# Mutating a minibinder against a bacterial DUF4440 protein

The target, a bacterial DUF4440 domain-containing protein: MTKMPWRHSIPNTRRRSKTTISPSWIVSWPILADDFALVTGLGKTYTKTDLLNEARSKRTVYEHQEDSAQKVRVWGDTAVVTALLWAKGTEEGKPFDYKLWFSDTYVRTPAGWRYVFGQASTRLPKAP

The starting 89-residue minibinder: MSEEEEISQDVLEFIAVILLEAIWAYQYRPPEGHPQTIVFELGPDGPLEVELNEDTIMEILEALYDRVHDPQIREYILELIREFEERRR

A model of the two together, with the target as the first chain:
């Protein structure tokens, strides 16, 4: 069964986005707001351009990239998704294995929903 | 019988995108995978809990296709339906 080799490329790109910056459920759609911002647990801010550049860099190879405990809250034209990220892999040969909580904020506009803001926690301590 | 409370197309499409990304990710979960339940808190009617597993995913995809109007989202739903039909062979 070889009719899906191109799918491995697509999932790898989406997984890199999810893991590097707290990518969310909208990896397949170009719905990032032009003024999008993601703030990491250490206070670094990524723009839309930074997010796209990181996805293209190929510096990171993922073994696992999983969102869990997703909760979606909607208030009128605002939605917030929270979830636990588990990311495991290597970055330029150096292994990583961490979890963090993130929140992603979306706003409904006349043209549709836009991913406008993300906030990630610091990496969680390893379980004892 | 309660006709009430219809989720607007805009909110339904947002829900659909969230579910479709989770369904896509289900294909690549670790062997011992964590439970995949997504909770939607959409208003006073209480949360909608959606569990993703081999028994529910196709039902969810078909239900979304019957209700979502956005053509790009509908095309993605069809892609996922085809992928999961191939898994079931």

In the starting model, the binder's first helix lay across a hydrophobic patch formed by target Val72, Ala79, Tyr106 and Trp113. Its first strand paired with the target strand running from Gln70 to Val74, and its third helix reached target Trp29. All structures and binding outcomes here are predictions, with no experimental measurements behind them.

## Step 1: Glu21 to Asn, Ile38 to Pro

Binder Glu21 had no stable contact, while Ile38 rested against target Gln70. The predicted verdict was greatly reduced binding. No reliable pose emerged, and the pair was dropped. Proline may have disturbed the pairing strand, though neither mutation was tested alone.

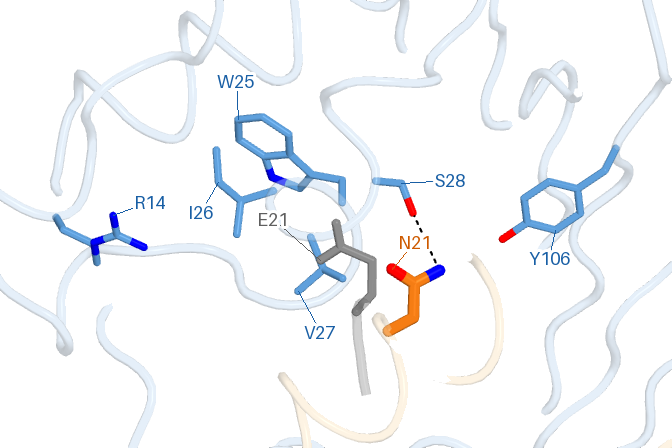
Glu21 to Asn near target Trp25 and Tyr106, with the old side chain gray, the new one orange and target residues blue. The close-ups each come from a single predicted structure, whose polar contacts are dashed; the text follows the consensus of the predictions, so the two can differ.

## Step 2: Phe14 to Leu

Binder Phe14 sat against target Val72, Ala79, Tyr106 and Trp113. With leucine, predicted binding came out stronger, making this the best design so far.

Leu14 touched target Val74, Ala79 and Trp113. The binder shifted, losing some strand contacts at target Val74 but bringing its Ile18 onto target Val81 and Tyr106, and its Trp24 onto target Trp25. The smaller side chain probably let the helix settle more snugly.

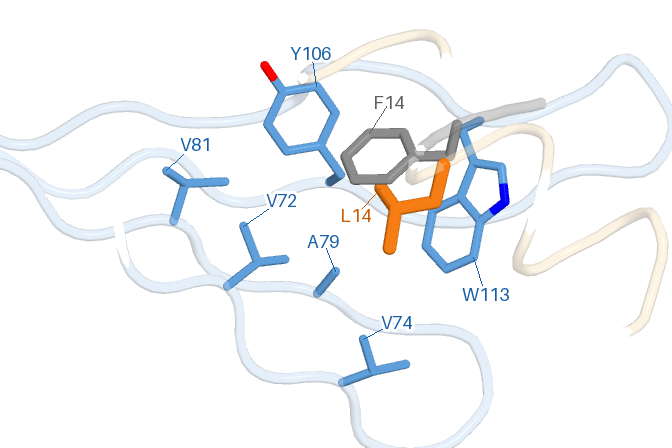
Phe14 to Leu among target Val74, Ala79 and Trp113.

## Step 3: Ile38 to Ser, Gln72 to Asn, Glu83 to Asp, Glu86 to Met

Binder Ile38 contacted target Gln70, while the other three made little or no contact. Predicted affinity went down sharply, and the set was discarded. Ser38 hydrogen-bonded to target Gln70, but binder Arg29 lost a salt bridge to target Glu66. Serine favors strands less than isoleucine does, which may have contributed.

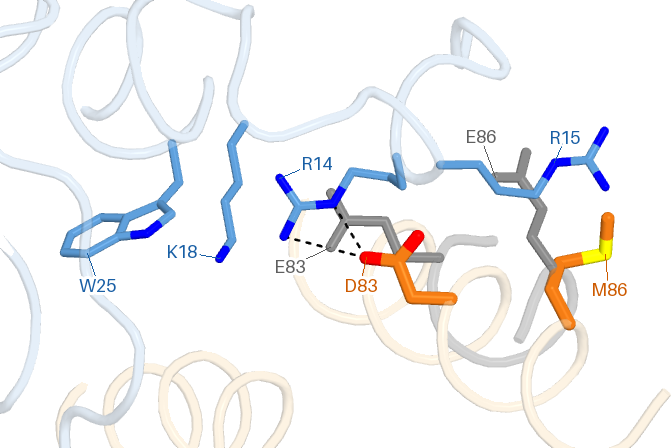
Glu83 to Asp and Glu86 to Met, with target Arg15, Lys18 and Trp25.

## Step 4: Glu21 to Ala, Tyr28 to Phe, Pro31 to Ala, Gln36 to Glu

Binder Gln36 hydrogen-bonded to the backbone of target Asp67, Glu21 and Tyr28 only grazed the target, and Pro31 had no lasting contact. Binding was predicted to be much poorer, so none was kept. Ala21 reached target Trp29, but binder Ile18 left target Tyr106. Glu36 lay against target Asp67, a possible charge repulsion.

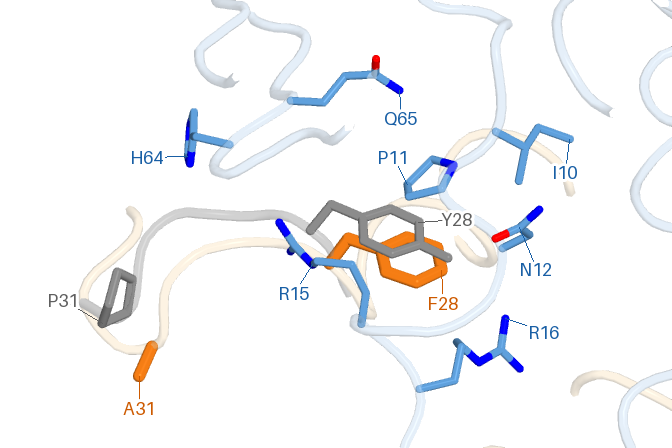
Tyr28 to Phe and Pro31 to Ala, with target Pro11 and His64.

## Step 5: Glu41 to Arg

Binder Glu41 lay between target Lys71 and Arg73, forming a salt bridge with the lysine. Computationally, the variant bound far less favorably than the best design so far and was rejected. It had no dependable pose, most likely because a positive charge now faced two positive neighbors.

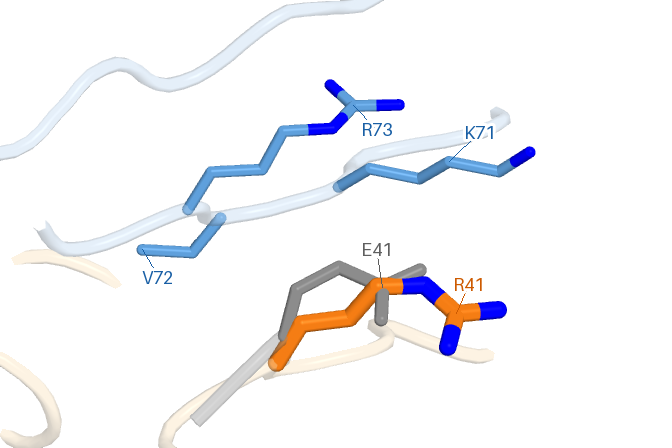
Glu41 to Arg beside target Lys71 and Arg73.

## Step 6: Asp10 to Pro, Ile38 to Val, Leu52 to Val, Tyr76 to Arg

Binder Asp10 formed a salt bridge with target Arg108, Ile38 touched target Gln70, and Tyr76 touched target Trp25. Leu52 had no steady partner. The computed outcome was positive for binding, and all four were carried forward.

Pro10 gave up the salt bridge but kept contact with target Arg108 and a backbone hydrogen bond to target Trp113. Val38 still met target Gln70. Arg76 lay against both target Trp25 and Trp29, plausibly because its cation suits aromatic faces. No single mutation can be credited.

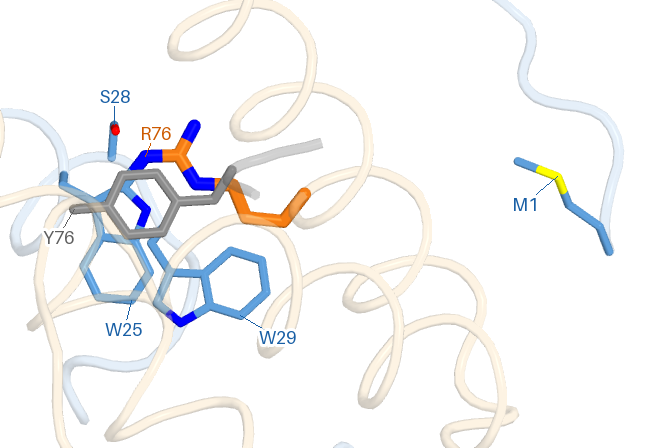
Tyr76 to Arg beside target Trp25 and Trp29.

## Step 7: Ala25 to Lys

Binder Ala25 had no regular contact. The predicted verdict was essentially unchanged binding, so alanine stayed. Lys25 formed a salt bridge with target Asp67, perhaps too exposed to water to pay off alone.

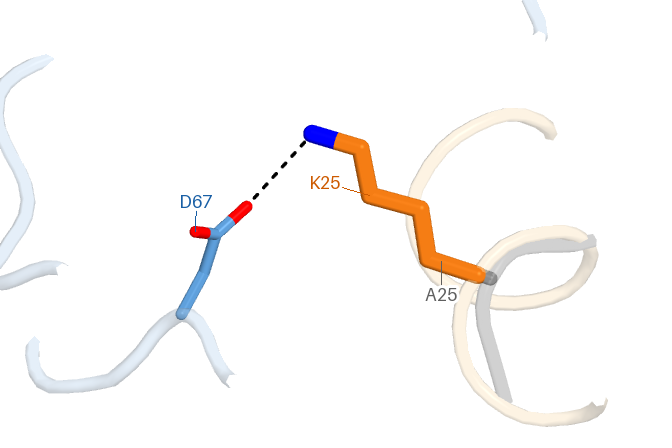
Ala25 to Lys near target Asp67, with the old binder laid onto the new pose.

## Step 8: Arg29 to Tyr, Pro71 to Glu

Neither binder residue had a consistent target partner at this stage. Predicted binding came out about equal to the best design so far, and neither mutation was retained. Tyr29 spread over target Arg15 and Tyr62 through Gln65, while binder Glu32 replaced Pro30 against target His64. The added contacts brought no evident benefit.

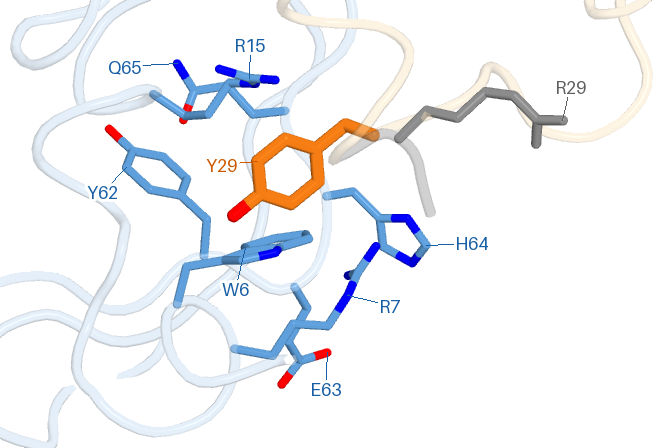
Arg29 to Tyr near target Tyr62 and Gln65, with the old binder laid onto the new pose.

## Step 9: Glu13 to Phe, Val17 to Pro, Ile18 to Met, Glu32 to Lys

Binder Val17 touched target Ile31 and Tyr106, and Ile18 touched target Val72, Val81 and Tyr106. Glu13 and Glu32 were peripheral. Predicted affinity fell steeply, and the set was dropped. No convincing pose remained. A helix-breaking proline in the middle of the main binding helix is the leading suspect.

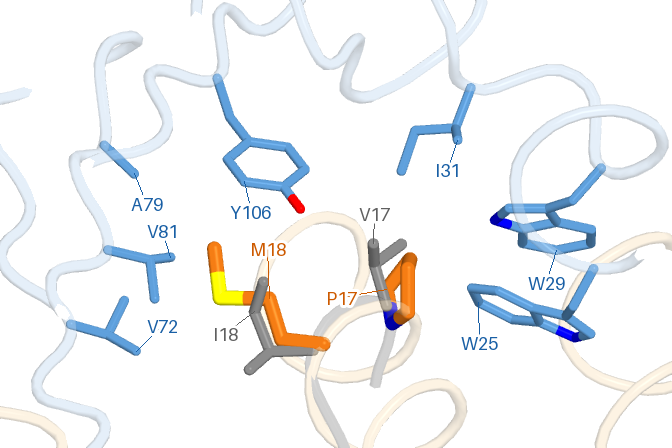
Ile18 to Met and Val17 to Pro near target Ile31, Val81 and Tyr106, with the variant laid onto the earlier pose.

## Step 10: Phe40 to Tyr

Binder Phe40 rested on target Val72. With tyrosine, binding was expected to be poorer, so phenylalanine stayed. The ring kept its contact, but the binder moved and its Leu20 left target Trp25. The hydroxyl may fit badly in these nonpolar surroundings.

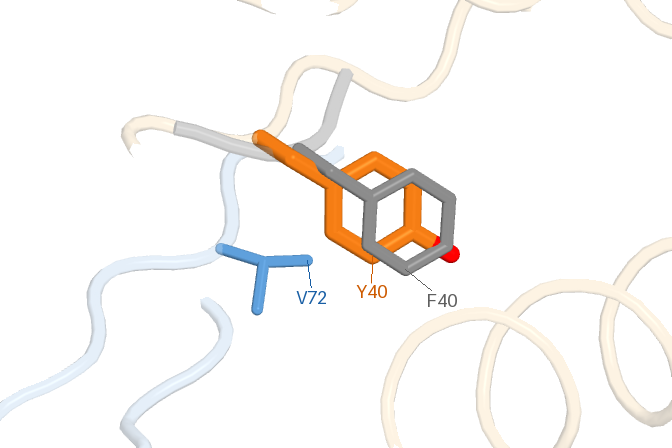
Phe40 to Tyr beside target Val72.

## Step 11: Val17 to Arg, Arg76 to Trp

Binder Val17 met target Ile31 and Tyr106, while Arg76 spanned target Trp25 and Trp29. Computationally, this variant bound less favorably and was set aside. Arg17 moved to target Trp29, and Trp76 held only target Trp25. Binder Leu14 and Ile18 both lost hydrophobic contacts, suggesting a displaced helix.

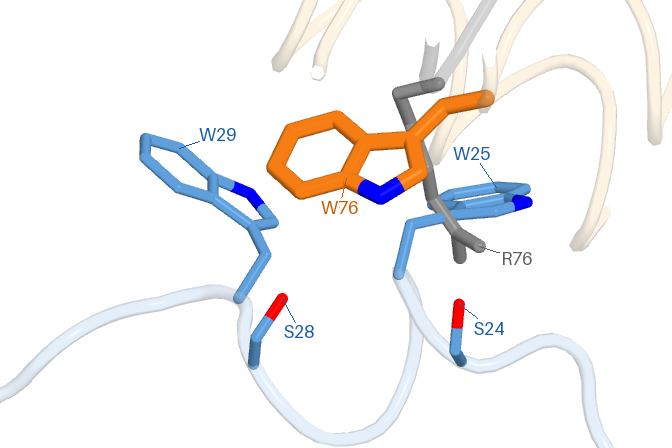
Arg76 to Trp beside target Trp25 and Trp29.

## Step 12: Glu21 to Met, Trp24 to Phe

Binder Glu21 touched target Trp25 and Ile26, and Trp24 touched target Pro23 and Trp25. The computed outcome was flat, and the pair was not adopted. Met21 reached target Trp29, while Phe24 met target Pro11, Trp25 and Ile26. One packing arrangement apparently replaced a comparable one.

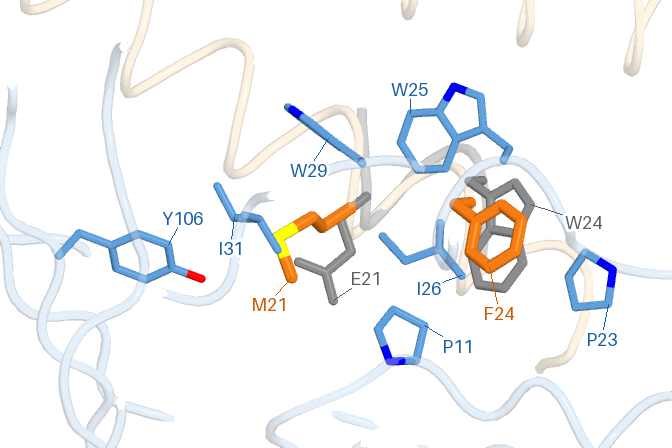
Trp24 to Phe and Glu21 to Met around target Trp25, Ile26 and Trp29.

## Step 13: Arg29 to Tyr, Pro30 to Asn

Binder Arg29 lacked a steady contact, and Pro30 leaned on target His64. The predicted verdict was about the same binding, so neither was kept. Tyr29 touched target Tyr62 and formed a backbone hydrogen bond with target Gln65, while Asn30 met target Glu66. The contacts do not explain why this brought no gain.

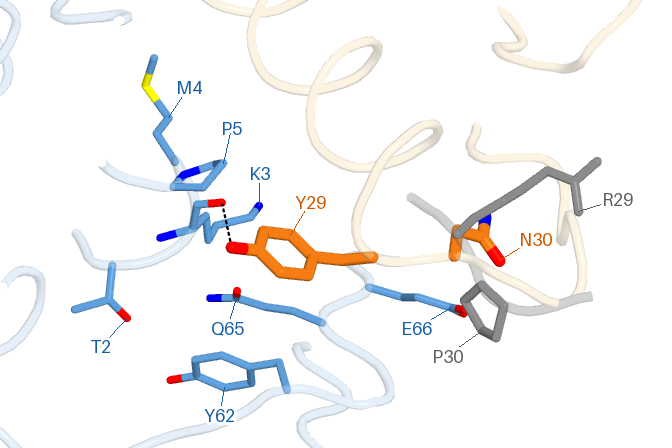
Arg29 to Tyr and Pro30 to Asn, with target Tyr62, Gln65 and Glu66.

## Step 14: Ile18 to Phe, Gly33 to Arg

Binder Ile18 sat against target Val72, Val81 and Tyr106, and Gly33 brushed target Glu66. Predicted binding came out weaker, and both were dropped. Phe18 kept the same partners and Arg33 formed a salt bridge with target Glu66, but binder Val17 and Pro30 lost contacts. Either the larger ring or the loss of a flexible loop glycine could be responsible.

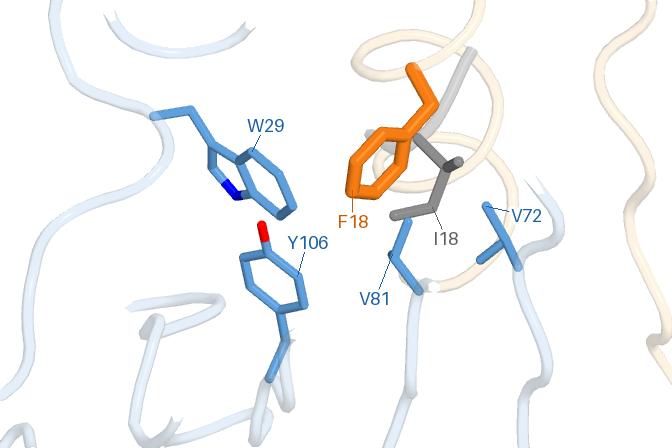
Ile18 to Phe among target Val72, Val81 and Tyr106.

## Step 15: Val17 to Leu, Gln36 to Tyr, Val38 to Met, Arg76 to Val

Binder Val17 contacted target Ile31 and Tyr106, Val38 target Gln70, and Arg76 target Trp25 and Trp29. Gln36 made only glancing contact. Predicted affinity dropped heavily, and the set was rejected.

Leu17 reached target Trp29 and Pro30, while Val76 lost target Trp29. As in step 11, binder Leu14 left target Val74 and Ile18 left target Tyr106. Extra bulk at position 17 may unseat the helix, although both variants also replaced Arg76.

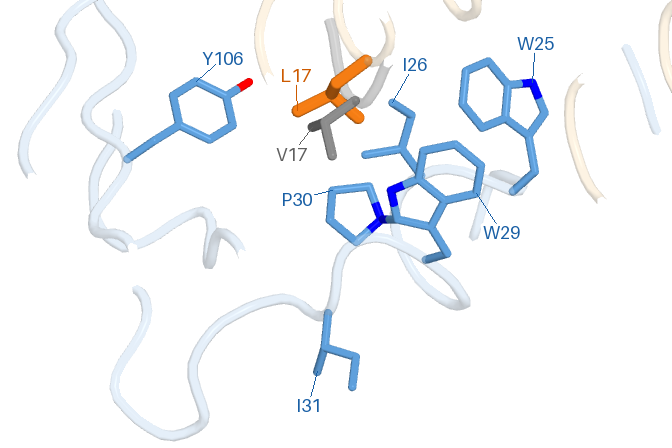
Val17 to Leu among target Trp29, Pro30 and Tyr106.

## Step 16: Ala25 to Lys, Pro30 to Asn

Binder Ala25 had no stable partner, and Pro30 touched target His64. With both mutations, binding was predicted to be better, and they were kept.

Lys25 formed its salt bridge with target Asp67 and lay along target Gln65, while Asn30 met target Glu66. Binder Arg29 gained contact with target Tyr62 and a backbone hydrogen bond to target Gln65. Neither mutation had helped in its earlier setting, so they may cooperate, with the lysine anchoring a region loosened by removing proline. Asn30 was never tested alone.

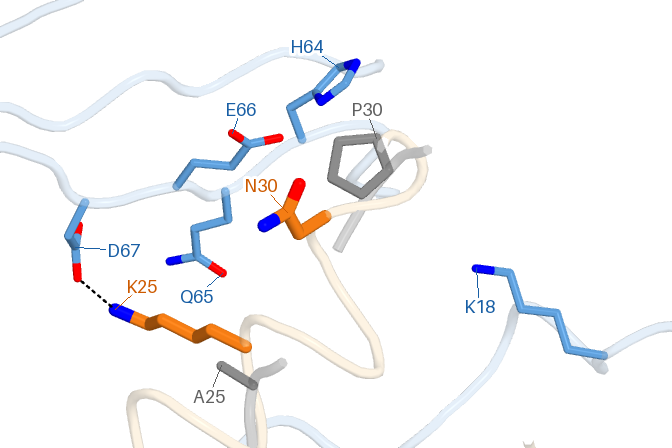
Pro30 to Asn and Ala25 to Lys beside target Gln65, Glu66 and Asp67.

## What this target wants from a binder

The step 16 design was the best overall, with a confidently modelled interface and far better predicted binding than the start.

Its sequence: MSEEEEISQPVLELIAVILLEAIWKYQYRNPEGHPQTVVFELGPDGPLEVEVNEDTIMEILEALYDRVHDPQIRERILELIREFEERRR

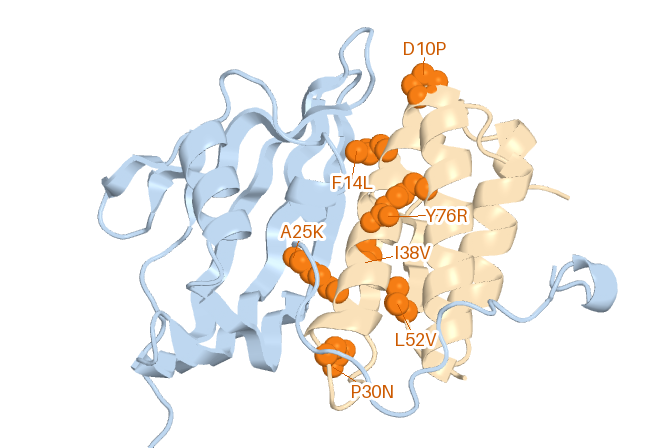
The final complex, with the target pale blue, the binder pale orange and side chains that differ from the start as orange spheres.

The predictions favor moderately sized aliphatic side chains on the binder's first helix. Leu14, Val17 and Ile18 covered the patch around target Ile31, Val74, Val81, Tyr106 and Trp113, though only Leu14 was tested alone. They also favor an intact pairing strand, with a beta-branched residue at binder position 38, phenylalanine at 40 and glutamate at 41 facing target Lys71 and Arg73.

Around that core, the favored design placed Leu20, Trp24 and Arg76 against target Trp25, with Arg76 also reaching target Trp29. Binder Lys25, Arg29 and Asn30 together engaged the polar stretch from target Tyr62 to Asp67.

The clearest things to avoid, by prediction, are arginine at binder position 41 and tyrosine at 40. Combinations containing extra bulk at 17 or 18, or proline at 17 or 38, also fared badly. New peripheral contacts often brought no predicted gain, especially when the hydrophobic core lost contacts in exchange.